# Minibinder variants against a DUF3471 domain-containing protein from Actinomycetes

Target sequence: MDAVDDPQEEPPAALFQRWVHAHEEDYDDVSVYRPTGYAFPPARGRSGVEFRTDGTFVDHPIGRGDAPASVPGFWHAEDDRRITLSFPGTGRPERVVEIVACDAEVLRLRQPG

Starting binder sequence: SLSKAERAIQRFFIDTYDKAFIKLEGDGEVLYPKKDVDEFLKENPDISKEEVLKFIARFLEKKLGDYRFIPKGKKKVKGKEYYVFKAIKQ

This is the structural model for those sequences.
Amino acid sequence: MDAVDDPQEEPPAALFQRWVHAHEEDYDDVSVYRPTGYAFPPARGRSGVEFRTDGTFVDHPIGRGDAPASVPGFWHAEDDRRITLSFPGTGRPERVVEIVACDAEVLRLRQPG
Amino acid sequence: SLSKAERAIQRFFIDTYDKAFIKLEGDGEVLYPKKDVDEFLKENPDISKEEVLKFIARFLEKKLGDYRFIPKGKKKVKGKEYYVFKAIKQ
């Protein structure tokens, strides 16, 4: 019998969609994201993030000119609230984010300040 | 979500990807360090070599995009052995 006690690693199902940064709603060290269909106020551009069920993570920073801006990586749940994001081959360090809130309408992520 | 075996192989991939040699122009290929793969297999006896190589190929597809990767044997370069993945542009 495999003795791994880990079933609590599954994040909320709502996490698995494309998210767009609602920077107007940010506070302290928390970044707030809304689904792509949200009625965003006007902005010059918006970053985004995407979590996929196959363990991939995509960072969509605000683009530069005509170049694509997506940055593929991977996510791994540390526990029910913490996710490690990894970007091998980019030189970017791993970072841990905390899910402050996640439902169909909002994703709130705390990053270390 | 990923199975336990897949999560272990994903962690291995993340930790070792920077040691791989990647050439996507021309006859594209990835050379993945055989020593590291074999050590992982030794530490994880219930995971087969075929399974590890298959998931490395899948993670390469997710990381690099626009390619399918097919395990295709071994190659030695400067005295070190590598598992070879042929890149097929989609």

All structures and binding outcomes here were predicted by computer, and none was measured.

## I to T at position 14

Predicted binding strength for the I to T mutant at position 14 was far lower than for the parent, here the starting design. I14, on the binder's helix 1, had rested against target F74 and S86, and with threonine the model could not place the binder reliably. A smaller, more polar side chain probably made a poor partner for the F74 ring.

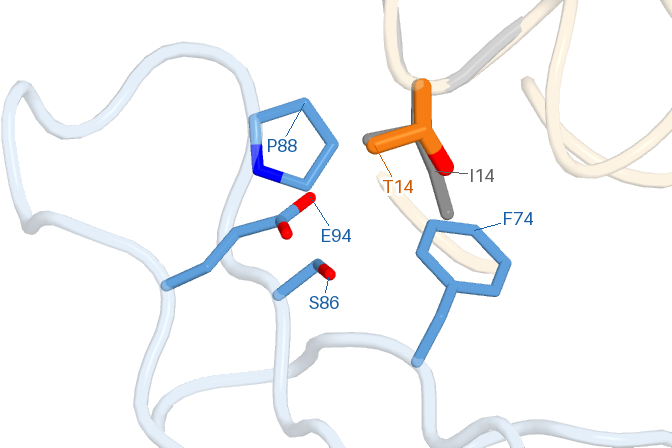
I to T at position 14, laid onto the parent's pose, with the old side chain gray, the new one orange and target F74, S86, P88 and E94 blue. Dashes in these pictures mark polar contacts in a single prediction; the discussion ignores those that don't recur across predictions.

## R to A at position 11

Predicted affinity went down sharply with R to A at position 11. In the parent, R11 on helix 1 formed a salt bridge with target E94, whereas the mutant had no dependable bound structure. Alanine has neither the charge nor the reach to pair with that glutamate, which likely explained the loss.

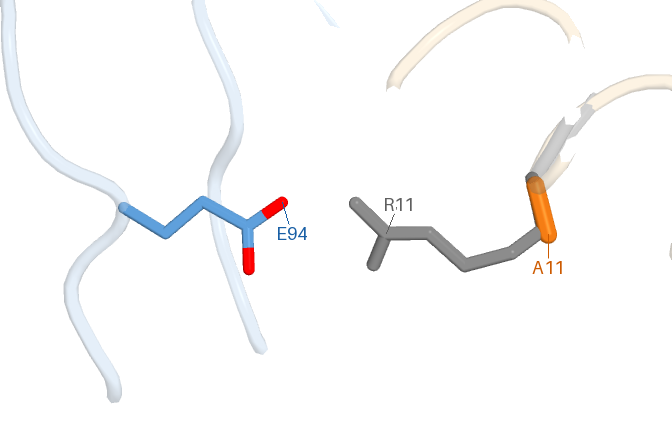
R to A at position 11, overlaid on the parent's pose with target E94.

## R to G at position 11

The computed binding call for R to G at position 11 was a large loss. The arginine that paired with target E94 was gone again, and no convincing complex emerged. Glycine can also loosen a helix, but since helix-friendly alanine had fared badly too, the missing arginine was the simpler explanation.

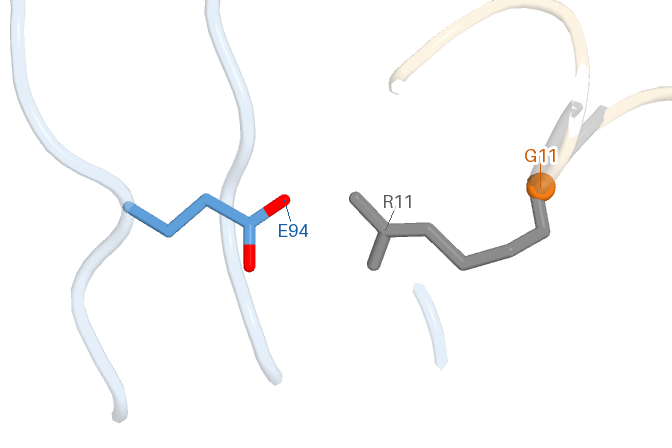
R to G at position 11, overlaid on the parent's pose with target E94.

## F to Y at position 13

When introduced into this binder, F to Y at position 13 severely impaired predicted binding. The parent's F13, on helix 1, lay against target F74, while the mutant's placement was uncertain. Tyrosine adds only a hydroxyl, so the site may have lacked either the room or a hydrogen-bond partner for that polar group.

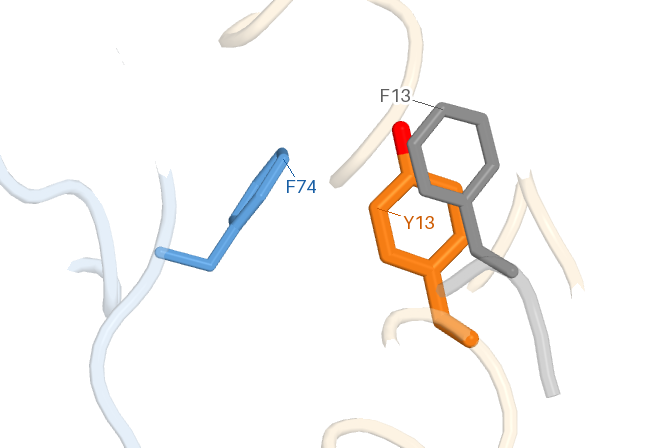
F to Y at position 13, shown with target F74.

## F to D at position 59

The mutant with F to D at position 59 was expected to bind more weakly than the parent. Binder F59 had reached target F74 from helix 3, and aspartate left the model without a trustworthy arrangement. Trading an aromatic ring for a short carboxylate probably removed nonpolar packing and put a charge where it was costly to bury.

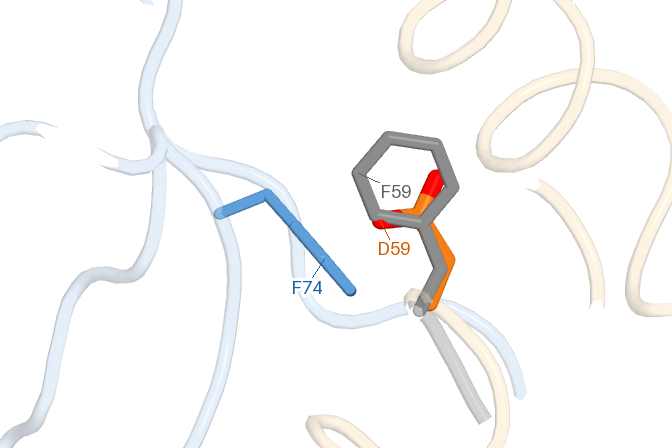
F to D at position 59, shown with target F74.

## I to F at position 14

With I to F at position 14, binding dropped steeply, according to the model. Isoleucine's contacts with target F74 and S86 gave way to an ill-defined complex. Phenylalanine is hydrophobic, yet it suffered as threonine had, which suggested that this position needed a suitable size and shape as well as nonpolar character.

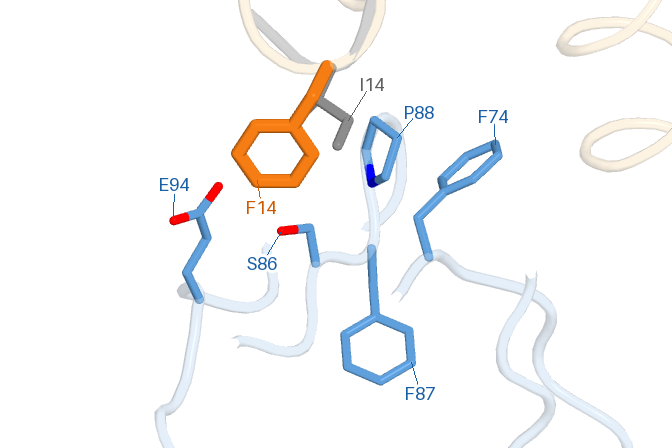
I to F at position 14, set on the parent's pose with target F74, S86, F87, P88 and E94.

## D to G at position 18

Modelled binding strength for D to G at position 18 seemed about level with the parent, which was retained. D18 on helix 1 had hydrogen-bonded to the backbone of target G89, while glycine made no lasting contact. The binder also shifted, and its D15 no longer sat near the like charge of target E94. Relief of that repulsion may have offset the lost bond, or the bond may have mattered little.

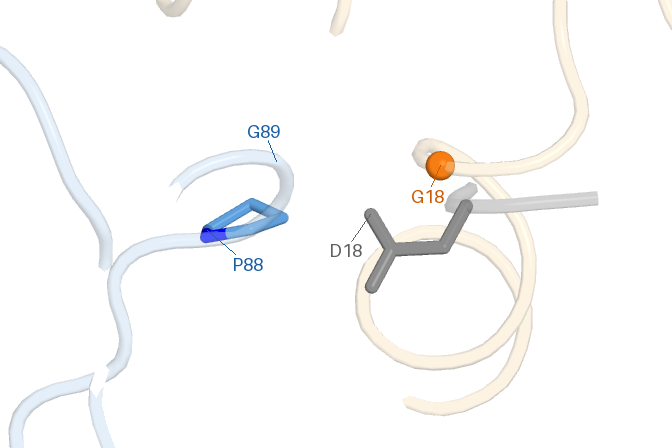
D to G at position 18, shown with target P88 and G89.

## K to W at position 4

Predicted affinity fell a long way with K to W at position 4. K4, early in helix 1, had no consistent target contact, and the mutant could not be docked with confidence. The contacts therefore did not explain this result.

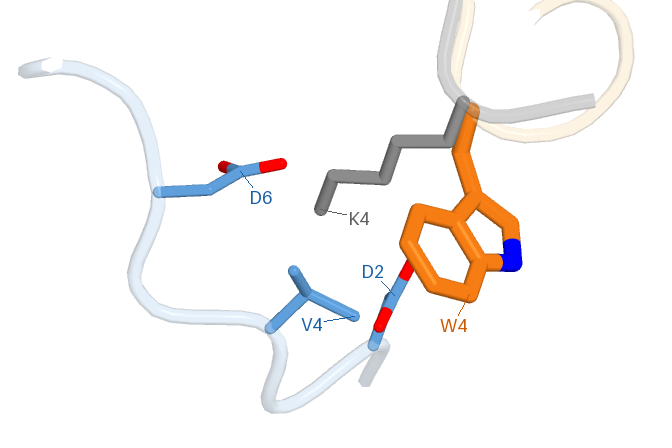
K to W at position 4, laid onto the parent's pose with target D2, V4 and D6.

## Q to I at position 10

The model's call for Q to I at position 10 was a heavy loss of binding. Q10 on helix 1 had touched target F74 and hydrogen-bonded to the backbone of target G55, but the mutant had no clear binding mode. Isoleucine lacks the amide and branches close to the backbone, so either lost polarity or altered shape could have been responsible.

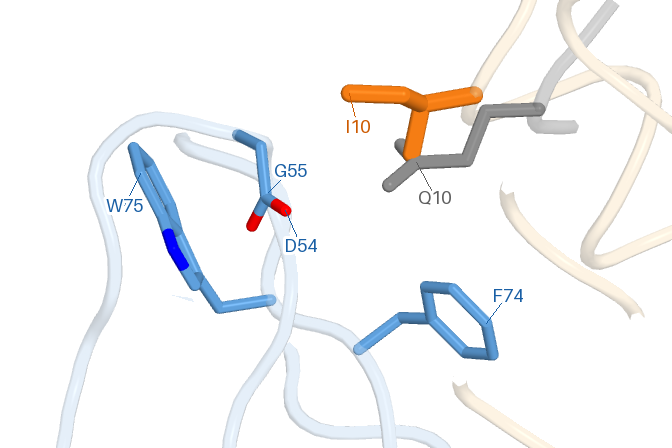
Q to I at position 10, shown with target D54, G55, F74 and W75.

## R to W at position 11

Introducing R to W at position 11 greatly impaired modelled binding. Tryptophan could not reproduce the salt bridge to target E94, and the predicted complex was unreliable. With small and bulky neutral replacements all doing poorly, the long, positively charged side chain looked like the important feature.

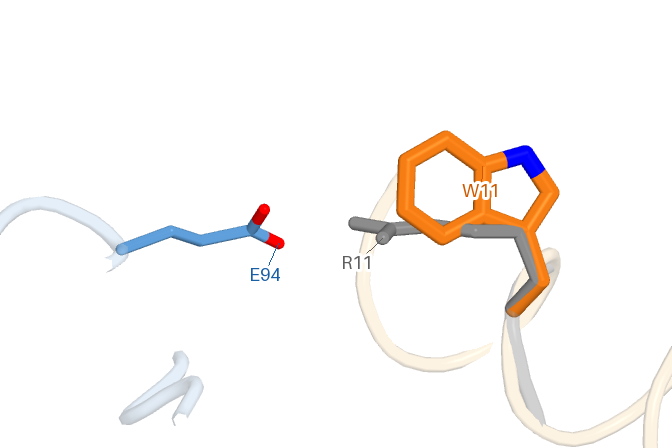
R to W at position 11, overlaid on the parent's pose with target E94.

## K to L at position 4

Compared with the parent, the K to L mutant at position 4 was expected to bind far more weakly. The model found no secure placement, although the lysine had no stable target contact to lose. Both hydrophobic replacements removed a positive charge, so longer-range attraction to this acidic target might have mattered, but the contacts offered no confirmation.

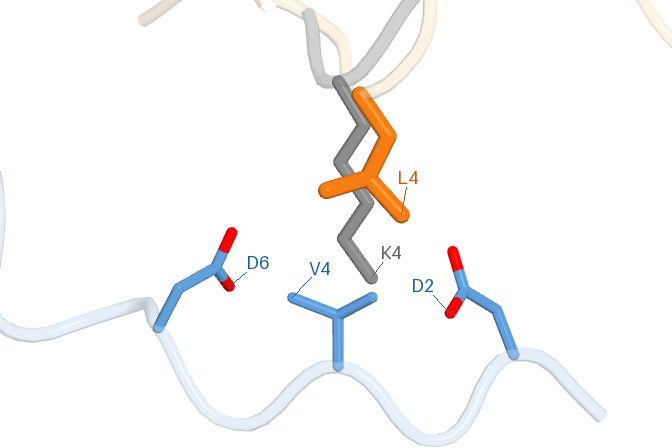
K to L at position 4, laid onto the parent's pose with target D2, V4 and D6.

## R to H at position 7

R to H at position 7 was tried, and computed binding dropped drastically. R7 on helix 1 had only grazed target H76, yet with histidine the binder's position became uncertain. So light a contact hardly explained the loss, though histidine's shorter reach and mostly neutral state may have contributed.

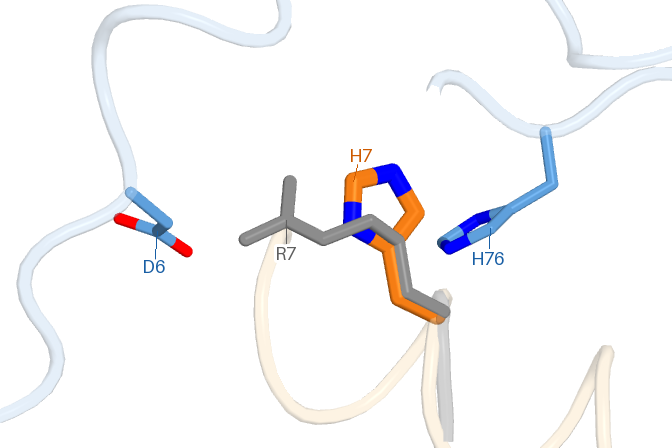
R to H at position 7, set on the parent's pose with target D6 and H76.

## K to D at position 78

Predicted binding strength for K to D at position 78 was higher than for the starting design, and this mutant became the parent. Neither lysine nor aspartate at this binder loop position made a persistent contact with the target. The charge reversal may have acted indirectly through the binder's own structure, but no contact accounted for the gain.

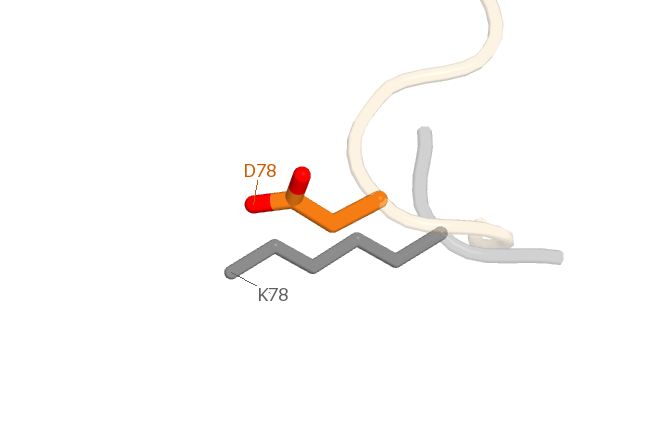
K to D at position 78, with no target residue near enough to be drawn.

## K to V at position 62

Predicted affinity went up greatly with K to V at position 62, and the edit was carried forward alongside D78. In the parent, K62 on helix 3 had leaned on target D54, forming a salt bridge with it and a hydrogen bond to its backbone. Valine packed against target F74 instead, while binder I14 and K63 gained packing against target P88.

Exposed salt bridges often contribute little because water competes for both partners. Extending the nonpolar cluster around target F74 was probably worth more than the polar contacts given up.

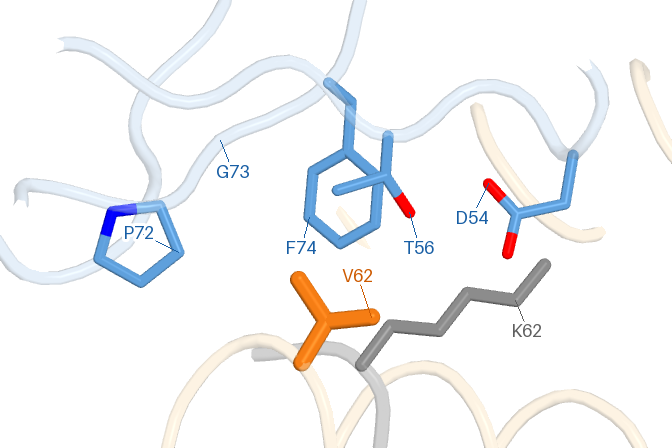
K to V at position 62, shown with target D54, T56, P72, G73 and F74.

## K to L at position 63

The computed binding call for K to L at position 63 was a gain, so L63 joined V62 and D78 in the parent. K63 on helix 3 had hydrogen-bonded to the backbones of target P72 and P88 and lain against F74 and P88. Leucine gave up those bonds and nestled against all three residues, whose rings plausibly suited a nonpolar neighbor better.

Elsewhere, binder R7 gained a hydrogen bond to target H76. Binder S1 lost its backbone hydrogen bond with target T53, and target G55 lost both its contact with binder L2 and its hydrogen bond from binder Q10. The gain presumably reflected the balance of these changes.

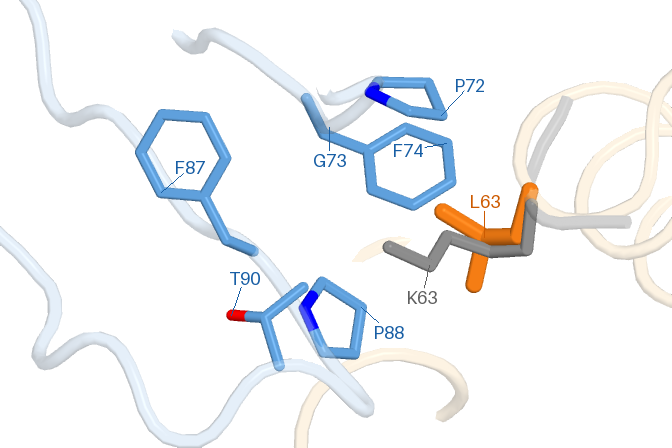
K to L at position 63, shown with target P72, G73, F74, F87, P88 and T90.

## L to F at position 63

When introduced into this parent, L to F at position 63 strongly impaired predicted binding, and leucine was kept. Phenylalanine still met target P72, F74 and P88 and added G73, while binder Q10 regained its bond to the backbone of target G55. However, binder V62 lost contact with target F74. The larger ring may have pushed its neighbor off the patch, at a cost the added contacts did not repay.

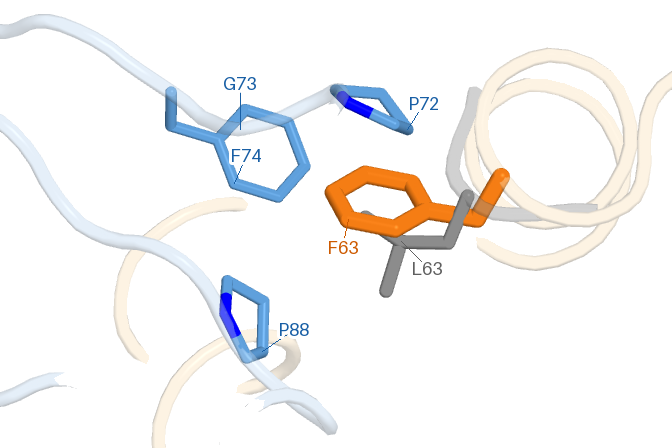
L to F at position 63, shown with target P72, G73, F74 and P88.

## The final design and what the predictions favored

The best design of the series combined K to V at position 62, K to L at position 63 and K to D at position 78. It was predicted to bind far better than the starting design, with a confidently modelled interface.

Final binder sequence: SLSKAERAIQRFFIDTYDKAFIKLEGDGEVLYPKKDVDEFLKENPDISKEEVLKFIARFLEVLLGDYRFIPKGKKKVDGKEYYVFKAIKQ

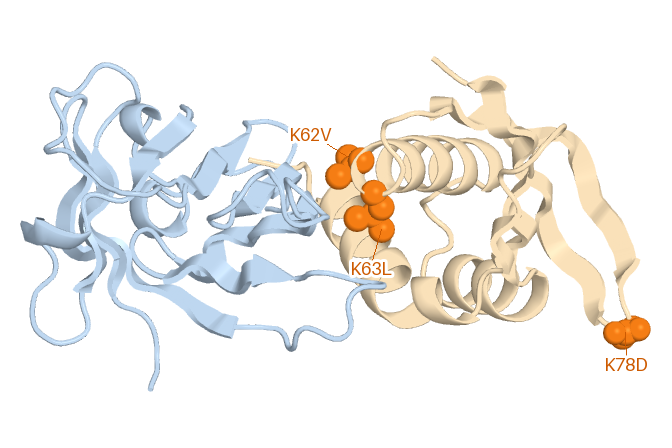
The whole final complex, with the target pale blue, the binder pale orange and the side chains that differ from the start as orange spheres.

The predictions favored a closely fitted, mostly hydrophobic cluster around target F74, supplied by binder Q10, F13 and I14 on helix 1 and F59, V62 and L63 on helix 3. Aliphatic side chains did better than lysine at positions 62 and 63, with V62 also reaching target T56 and L63 covering target P72 and P88. Binder Y17 lay against target P88 and G89, though no edit tested it.

Around that cluster, the model preferred arginine at binder position 11, paired with target E94, and at position 7, hydrogen-bonded to target H76. It also favored binder K4 and D78 for reasons the contacts did not reveal, and tolerated glycine at position 18.

By these predictions, the changes to avoid were removing the positive charge at binder positions 4, 7 or 11, swapping Q10 for isoleucine, adding polarity at 13, 14 or 59, and putting a bulky phenylalanine at 14 or 63, where medium-sized aliphatic side chains fared best.